The binder covers a surface built mostly from β-strands on an SMI1/KNR4 family protein from Bacteroidota. Hydrophobic side chains lie there among acidic and basic ones, and neighbouring loops add further charges. The binder is a 93-residue minibinder.

Target sequence: MIDMKLEQIVTSLEISKKIKEINFCKKSIFSYYRNSLGSIYVAETNLKSNEDDFVCFCYTFSELLSFLPYSLDVNSDTYVADGRTYRKIGKSDYAILDFIKIDEDDYVVKYAYEGSVIAFRQNSQGEYCNLLQFGKTEMDCLANIMLLLIEEEKM

Starting binder sequence: MIEITVDIDNATVTVKDGDKVTVKKLDKDDFKKPGKLQSVVVELPSSGRKLQIIVYRLEGGKVDVILRFADEPNKALSPNDLANIAVEIVRKN

Folding the sequences together gives this model.
């Protein structure tokens, strides 16, 4: 059945509900619907049964990637390792979106400088902010970093 | 302060948490391969938690490190956690 395949290419119900809860402004070509028996399934948005209730949008990898900034300005502050490796963060330095498959059902996304493991920036209160998120699927992973950026007012 | 040292030449990850020092060995041959991920887990006496440290080489011989708690593998470290962790990458002359 094609519906099982659609669920594999969109954000999970849990993450899709979180996106709805923050009143995210962008629609998707896919949505979760609830039928008269209470079962939840994915279908094209507005490609309907008149009886089924709209639950929330759910997003593909391509949609999420298109919403995310390619790069972010980060703190110009530098930190010094023990003298063998230096990392310089200048005013023109940018953290680039980096997406990694760790293993089956295990993904990480981050905004990172070249070769940096710890992509961080200090907020107005001096706290280090880790611009990194995990997810069990590619879509949930990207959705998690999108939710973080919205919470931090970066998008 | 939790201090994590990745030693490129010895292919080791050392974690210092107060007086406790834990050394984990990486596979030296795999550590030479760009993009080959390896993971070690270290118990932290200061918190009673287990830290997962994912390490791999990048093109050009650089090292990337990804950190998370093993009991919450889907959650990024909080700002408070990050403020208590320092990562250092070392190489002999």
């Amino acid at each position: 059945m094609i519906d099982m395949k659609l669920e594999q290419i969109v954000t999970s119900l849990e993450i899709s509900k979180k996106i709805k809860e923050i009143n995210f402004c962008k629609k998707s070509i896919f949505s979760y619907y609830r039928n008269s028996l209470g079962s939840i399934y994915v279908a094209e948005t507005n490609l309907k049964s008149n009886e089924d209730d709209f639950v929330c949008f759910c997003y593909t990898f391509s949609e999420l990637l298109s919403f995310l900034p390619y790069s972010l300005d980060v703190n110009s502050d530098t930190y010094v390792a023990d003298g063998r490796t230096y990392r310089k963060i200048g005013k023109s330095d940018y953290a680039i979106l980096d997406f990694i498959k760790i293993d089956e059902d295990d993904y990480v996304v981050k905004y990172a400088y070249e070769g940096s493991v710890i992509a961080f920036r200090q907020n107005s209160q001096g706290e280090y902010c880790n611009l990194l998120q995990f997810g069990k699927t590619e879509m949930d992973c990207l959705a998690n970093i999108m939710l973080l950026l919205i919470e931090e007012e970066k998008m | 302060m939790i201090e994590i040292t990745v030693d490129i030449d010895n292919a080791t990850v050392t974690v210092k948490d107060g007086d406790k020092v834990t050394v984990k060995k990486l596979d030296k041959d795999d550590f030479k391969k760009p993009g080959k991920l390896q993971s070690v887990v270290v118990e932290l006496p200061s918190s009673g938690r287990k830290l997962q440290i994912i390490v791999y080489r990048l093109e050009g011989g650089k090292v990337d490190v990804i950190l998370r708690f093993a009991d919450e593998p889907n959650k990024a470290l909080s700002p408070n956690d990050l403020a208590n962790i320092a990562v250092e990458i070392v190489r002999k002359n």

Every structure and outcome here is computed, and none rests on a binding measurement. Each step makes one or more replacements in the running best, initially the starting design, and is compared with it. Residues belong to the binder unless identified as the target's.

## Step 1: N74D, K75L, V87Y

Under N74D, K75L and V87Y, predicted binding is essentially unaffected. In a loop, D74 adds a salt bridge to the existing packing against target K136, while position 75 still only grazes target F134. Strand position 87 loses target I118, and V65 loses target V117. Gains and losses may cancel, and the starting design is retained.

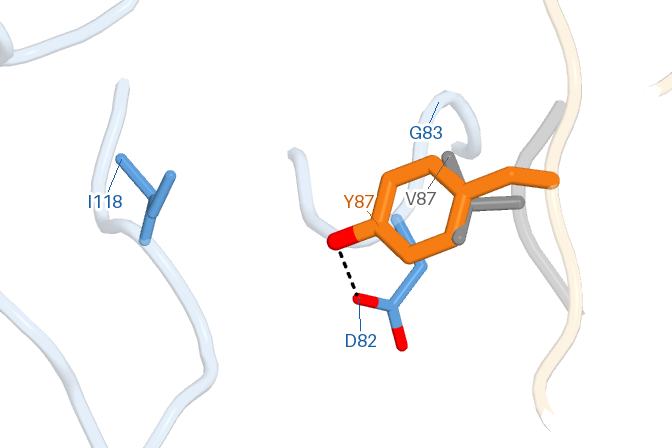
V87Y near target D82, G83 and I118, with the old side chain gray, the new one orange and target residues blue. Dashes in these pictures mark polar contacts in a single prediction; the text follows the consensus of the predictions, so the two can differ.

## Step 2: L58M, L67V, P73A

In this model, L58M, L67V and P73A appear to leave the binder worse at binding the target. Strand residue M58 rests against target S116, where leucine only brushed target G115, but positions 67 and 73 give up their faint contact with target F134. V65 again loses target V117. No single replacement can be blamed, and none is kept.

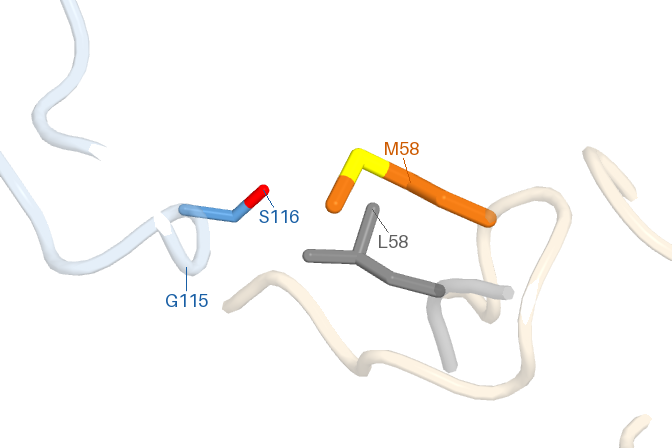
L58M beside target G115 and S116.

## Step 3: L67M, A83N, N84R

For predicted binding, the combination of L67M, A83N and N84R is beneficial, and it becomes the running best. Strand residue M67 skims target F134 as leucine did, and helix positions 83 and 84 have no stable target contact before or after. The binder shifts on the target and V65 leaves target V117, but the contacts do not explain the gain.

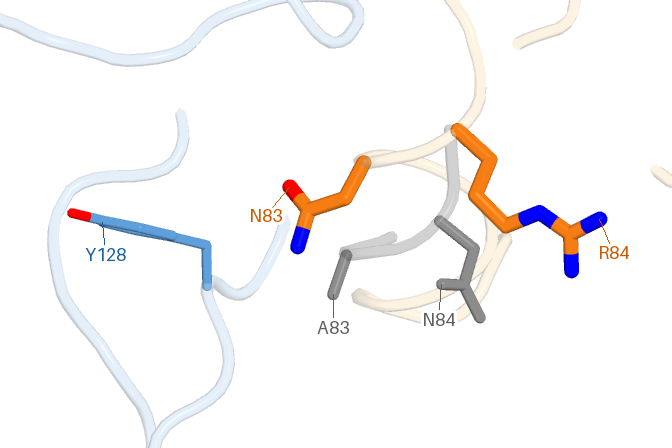
A83N and N84R, shown with target Y128.

## Step 4: L37E

Under L37E, predicted binding is far worse. Loop residue L37 lies against target I100 and I102, whereas the variant cannot be placed reliably on the target. A carboxylate is probably costly to hold against these isoleucines, which cannot replace the water around it. Leucine stays.

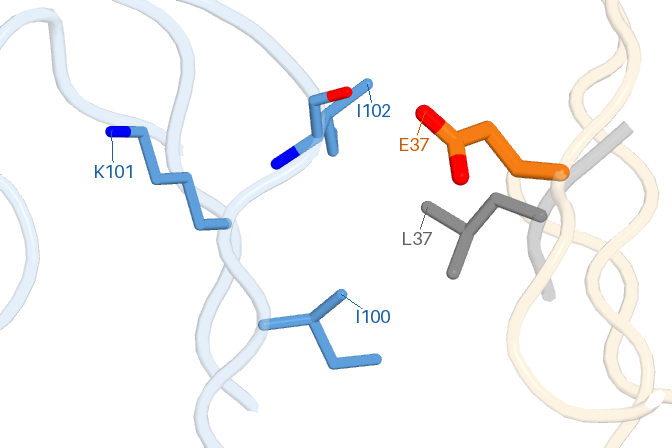
L37E beside target I100, K101 and I102.

## Step 5: D64Y, R68M, P79L

As modelled, D64Y, R68M and P79L leave the binder much worse at binding and are discarded. In the running best, strand residues D64 and R68 form salt bridges with target K110 and D106 respectively. R68 also leans on target F134, and helix residue P79 sits against target E127, Y128 and C129. The variant has no dependable bound arrangement. Removing both charges is a plausible cause, though the proline replacement may contribute.

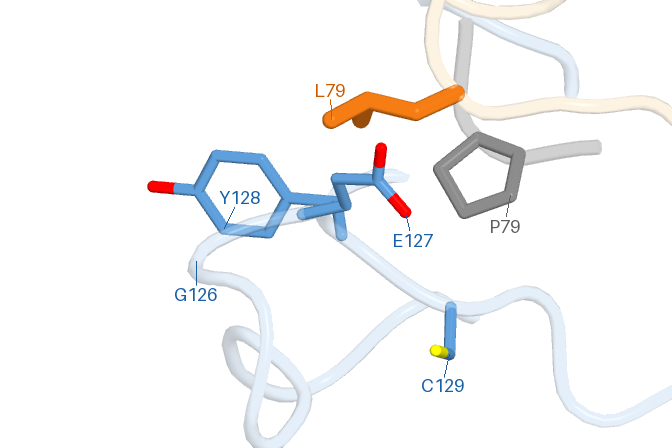
P79L near target G126, E127, Y128 and C129, with the variant laid onto the earlier design's pose.

## Step 6: A86N

For computed binding, A86N is of little consequence. This strand alanine only brushes target R84, and asparagine finds no lasting partner, which suggests a peripheral position. The running best is unchanged.

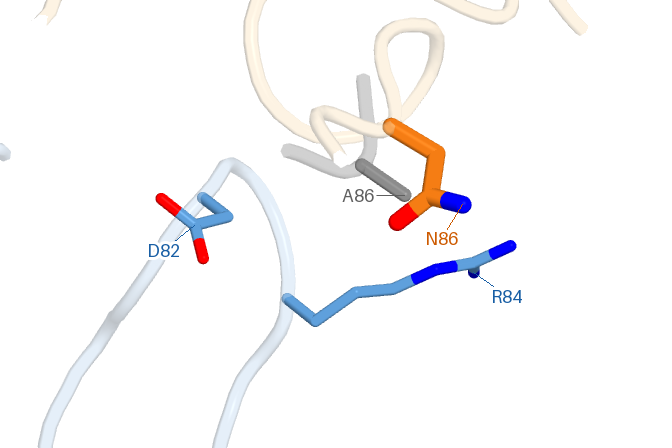
A86N near target D82 and R84.

## Step 7: N74Y

Under N74Y, predicted binding is better, and the replacement is carried forward. Asparagine in this loop contacts only target K136. Tyrosine keeps that contact, extends over target D106 and G135, and hydrogen-bonds to the backbone of target D105, while I66 gains packing against target V108. The broad ring and its hydroxyl probably reach surface that asparagine and the aspartate of step 1 are too short to cover.

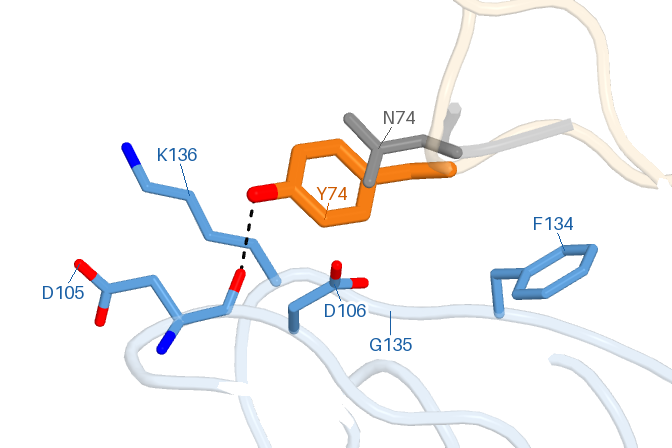
N74Y among target D105, D106, F134, G135 and K136.

## Step 8: R68Q, K75M, L82M

In this model, R68Q, K75M and L82M appear to leave the binder far worse at binding, and they are dropped. Beforehand, R68 engages target D106 and F134, K75 grazes that same phenylalanine, and helix residue L82 rests on target N130. Afterwards, the binder's placement is too uncertain to assign contacts. Losing the arginine's charge is a likely factor, although this step does not isolate it.

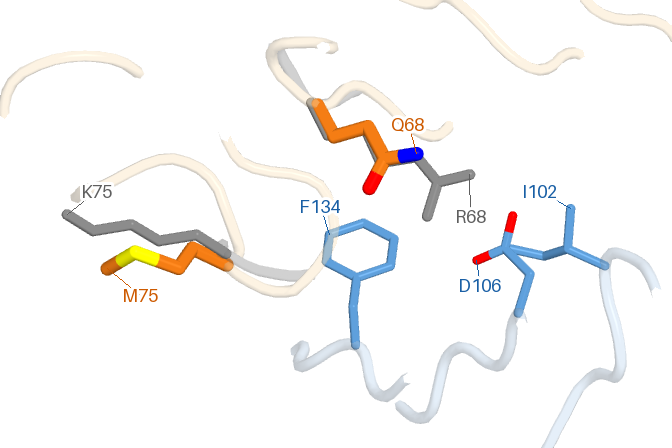
R68Q and K75M near target I102, D106 and F134, with the variant superimposed on the earlier design's pose.

## Step 9: N10D, Y56R, I85L

For predicted binding, N10D, Y56R and I85L are together beneficial, and all enter the running best. Strand residue R56 preserves the tyrosine's packing against target I100 and adds a salt bridge to target D98, although it approaches the positive target K110. Positions 10 and 85 make no persistent target contact in either design. The salt bridge is a plausible explanation, but its share of the gain is untested.

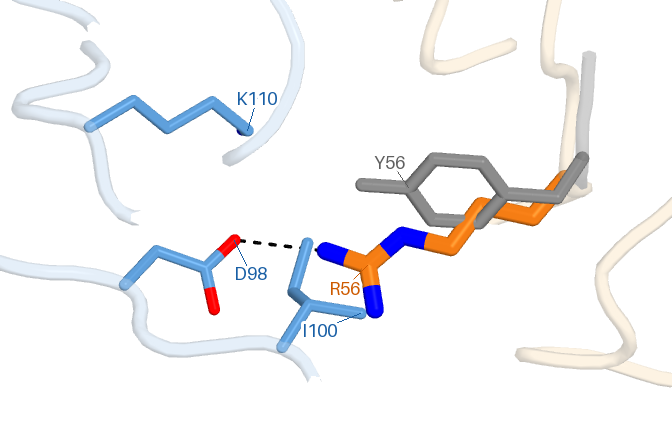
Y56R beside target D98, I100 and K110.

## Step 10: A76L

Under A76L, modelled binding is worse, so alanine stays. This loop alanine lightly touches target L132, Q133 and F134. Leucine presses more fully against target L132, but P79 loses target C129. The added bulk may disturb the seating of the adjacent helix.

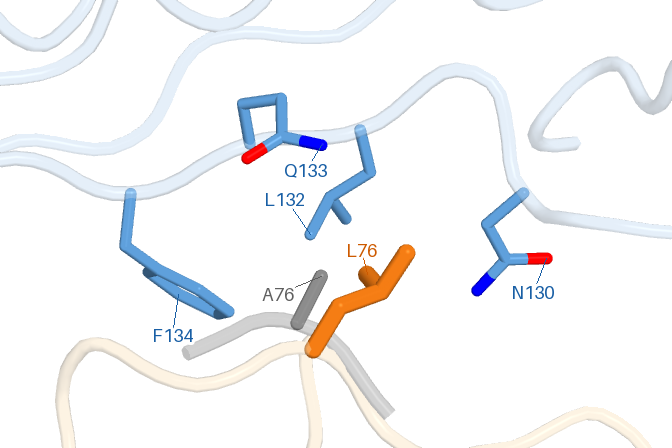
A76L near target N130, L132, Q133 and F134.

## Step 11: N83Y

In this model, N83Y appears to leave the binder no better or worse at binding. The helix asparagine skims target Y86, whereas the tyrosine variant makes a backbone hydrogen bond with target R84. That bond brings no evident net benefit, and N83 remains.

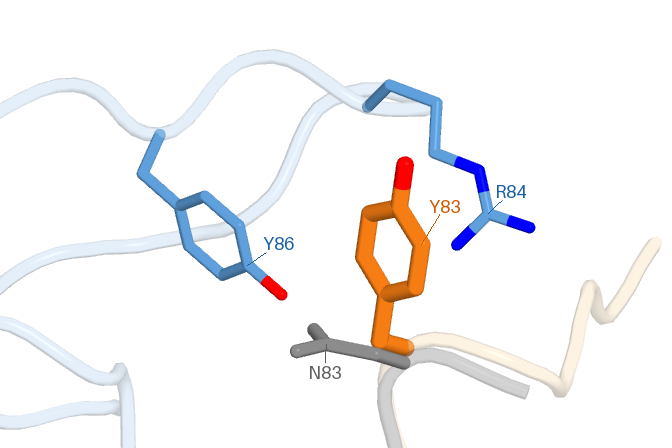
N83Y beside target R84 and Y86.

## Step 12: K62L, D64N, A76M

For predicted binding, the set K62L, D64N and A76M is very harmful and is rejected. Strand position 62 still touches target E114 but loses its salt bridge to it. N64 hydrogen-bonds to target D98 and K110, relieving a like-charge approach to the former but sacrificing the salt bridge to the latter. M76 lies against target L132 and F134, and L58 loses target G115. Both the lost charge pairs and the bulk at 76 may contribute.

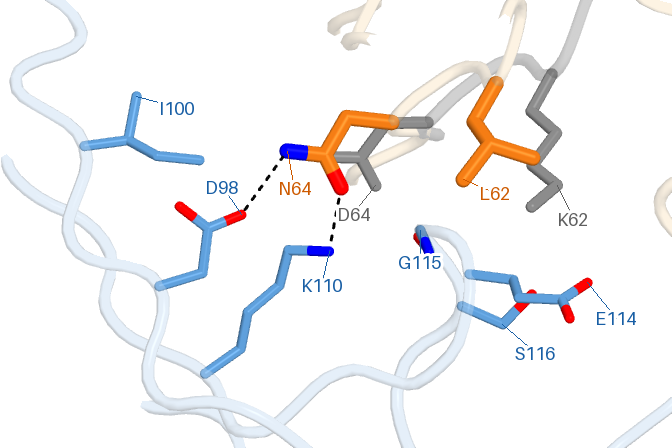
D64N and K62L with target D98, I100, K110, E114, G115 and S116.

## Step 13: A76H

Under A76H, computed binding is worse, and alanine is again retained. Histidine turns the alanine's glancing contacts with target L132, Q133 and F134 into packing and hydrogen-bonds to target Q133. These contacts alone do not explain the decline. Since the leucine and methionine variants also fare worse, the position may have room only for a small side chain.

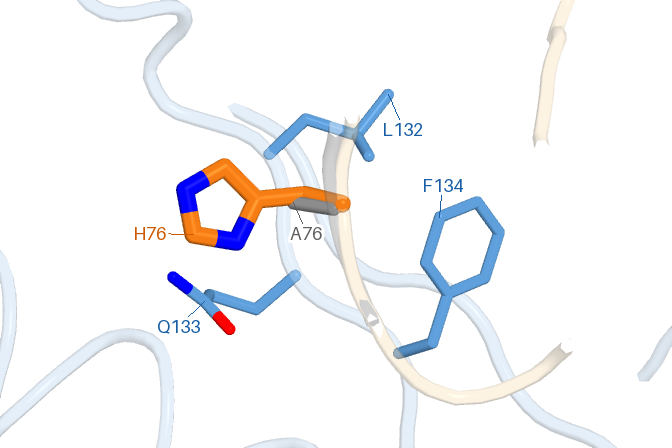
A76H beside target L132, Q133 and F134.

## Step 14: R68T

As modelled, R68T leaves the binder far worse at binding and is not kept. Threonine still contacts target F134, and A76 now settles against that ring too, but the salt bridge to target D106 disappears. This lone replacement suggests that packing cannot make up for the arginine's charge and reach.

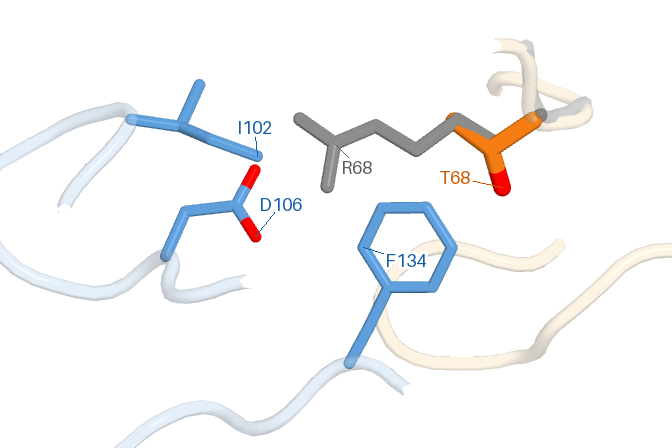
R68T near target I102, D106 and F134.

## Step 15: L37Y, P73Y, A86R

For predicted binding, L37Y, P73Y and A86R are jointly harmful and are set aside. All three positions have only marginal contacts in the running best. Y37 now rests on target I100, Y73 packs against and hydrogen-bonds to target D106, and R86 meets the like-charged target R84. Meanwhile, R56 loses its contacts with target D98 and I100. This loss and the arginine repulsion may outweigh the added packing.

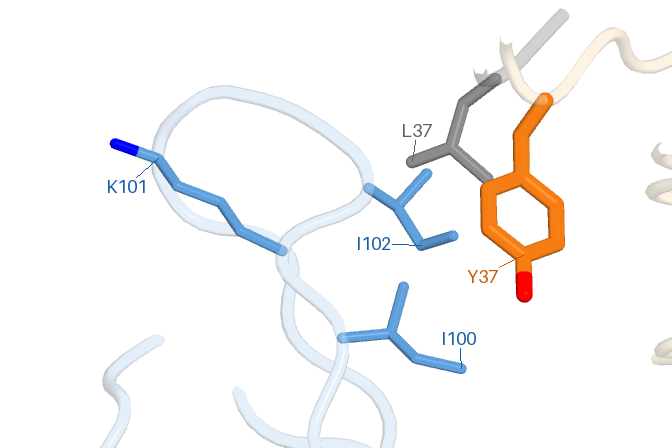
L37Y beside target I100, K101 and I102.

## Step 16: R68N

Under R68N, predicted binding is far worse, and arginine stays. Where R68 spans target D106 and F134, the asparagine variant yields no trustworthy complex. As with threonine, a short neutral side chain seems unable to stand in for the salt bridge.

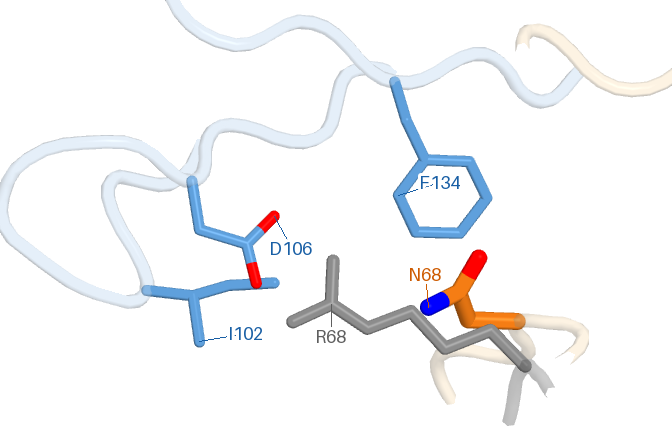
R68N near target I102, D106 and F134.

## The overall best design

The overall best is the design from step 9, carrying N10D, Y56R, L67M, N74Y, A83N, N84R and I85L. It is predicted to bind far better than the starting design, and its interface is modelled with confidence.

Final binder sequence: MIEITVDIDDATVTVKDGDKVTVKKLDKDDFKKPGKLQSVVVELPSSGRKLQIIVRRLEGGKVDVIMRFADEPYKALSPNDLNRLAVEIVRKN

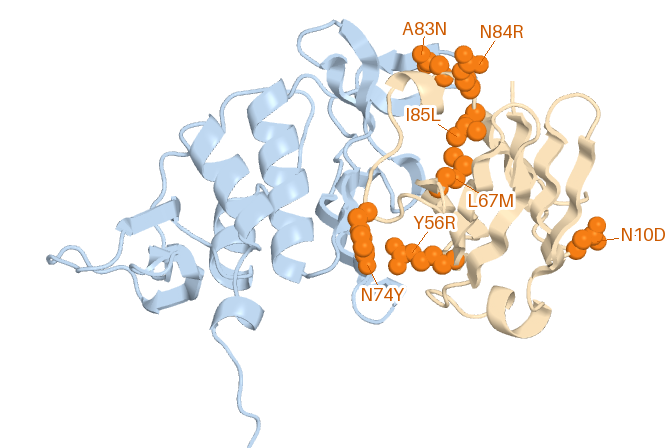
The whole final complex, with the target pale blue, the binder pale orange and side chains that differ from the start as orange spheres.

The predictions favor a binder whose strands answer the target's charges. The clearest case is R68, paired with target D106 and lying on target F134, since every variant lacking it fares far worse. K62, D64 and R56 pair with target E114, K110 and D98 respectively, though their support comes only from combined replacements.

Around these pairs, the predictions favor tyrosine at 74, reaching the backbone of target D105, a small residue such as alanine at 76, and leucine at 37. Nonpolar side chains complete the modelled interface, although none is tested alone: I54 on target I102, L58 on target G115 and S116, I66 on target V108 and F134, and P79 and L82 along target E127 to N130. The changes to avoid are neutral replacements of R68, an acidic residue at 37 and added bulk at 76, even when it adds contacts. Less certainly, the predictions also disfavor neutralizing K62 and D64 or placing a positive charge against target R84.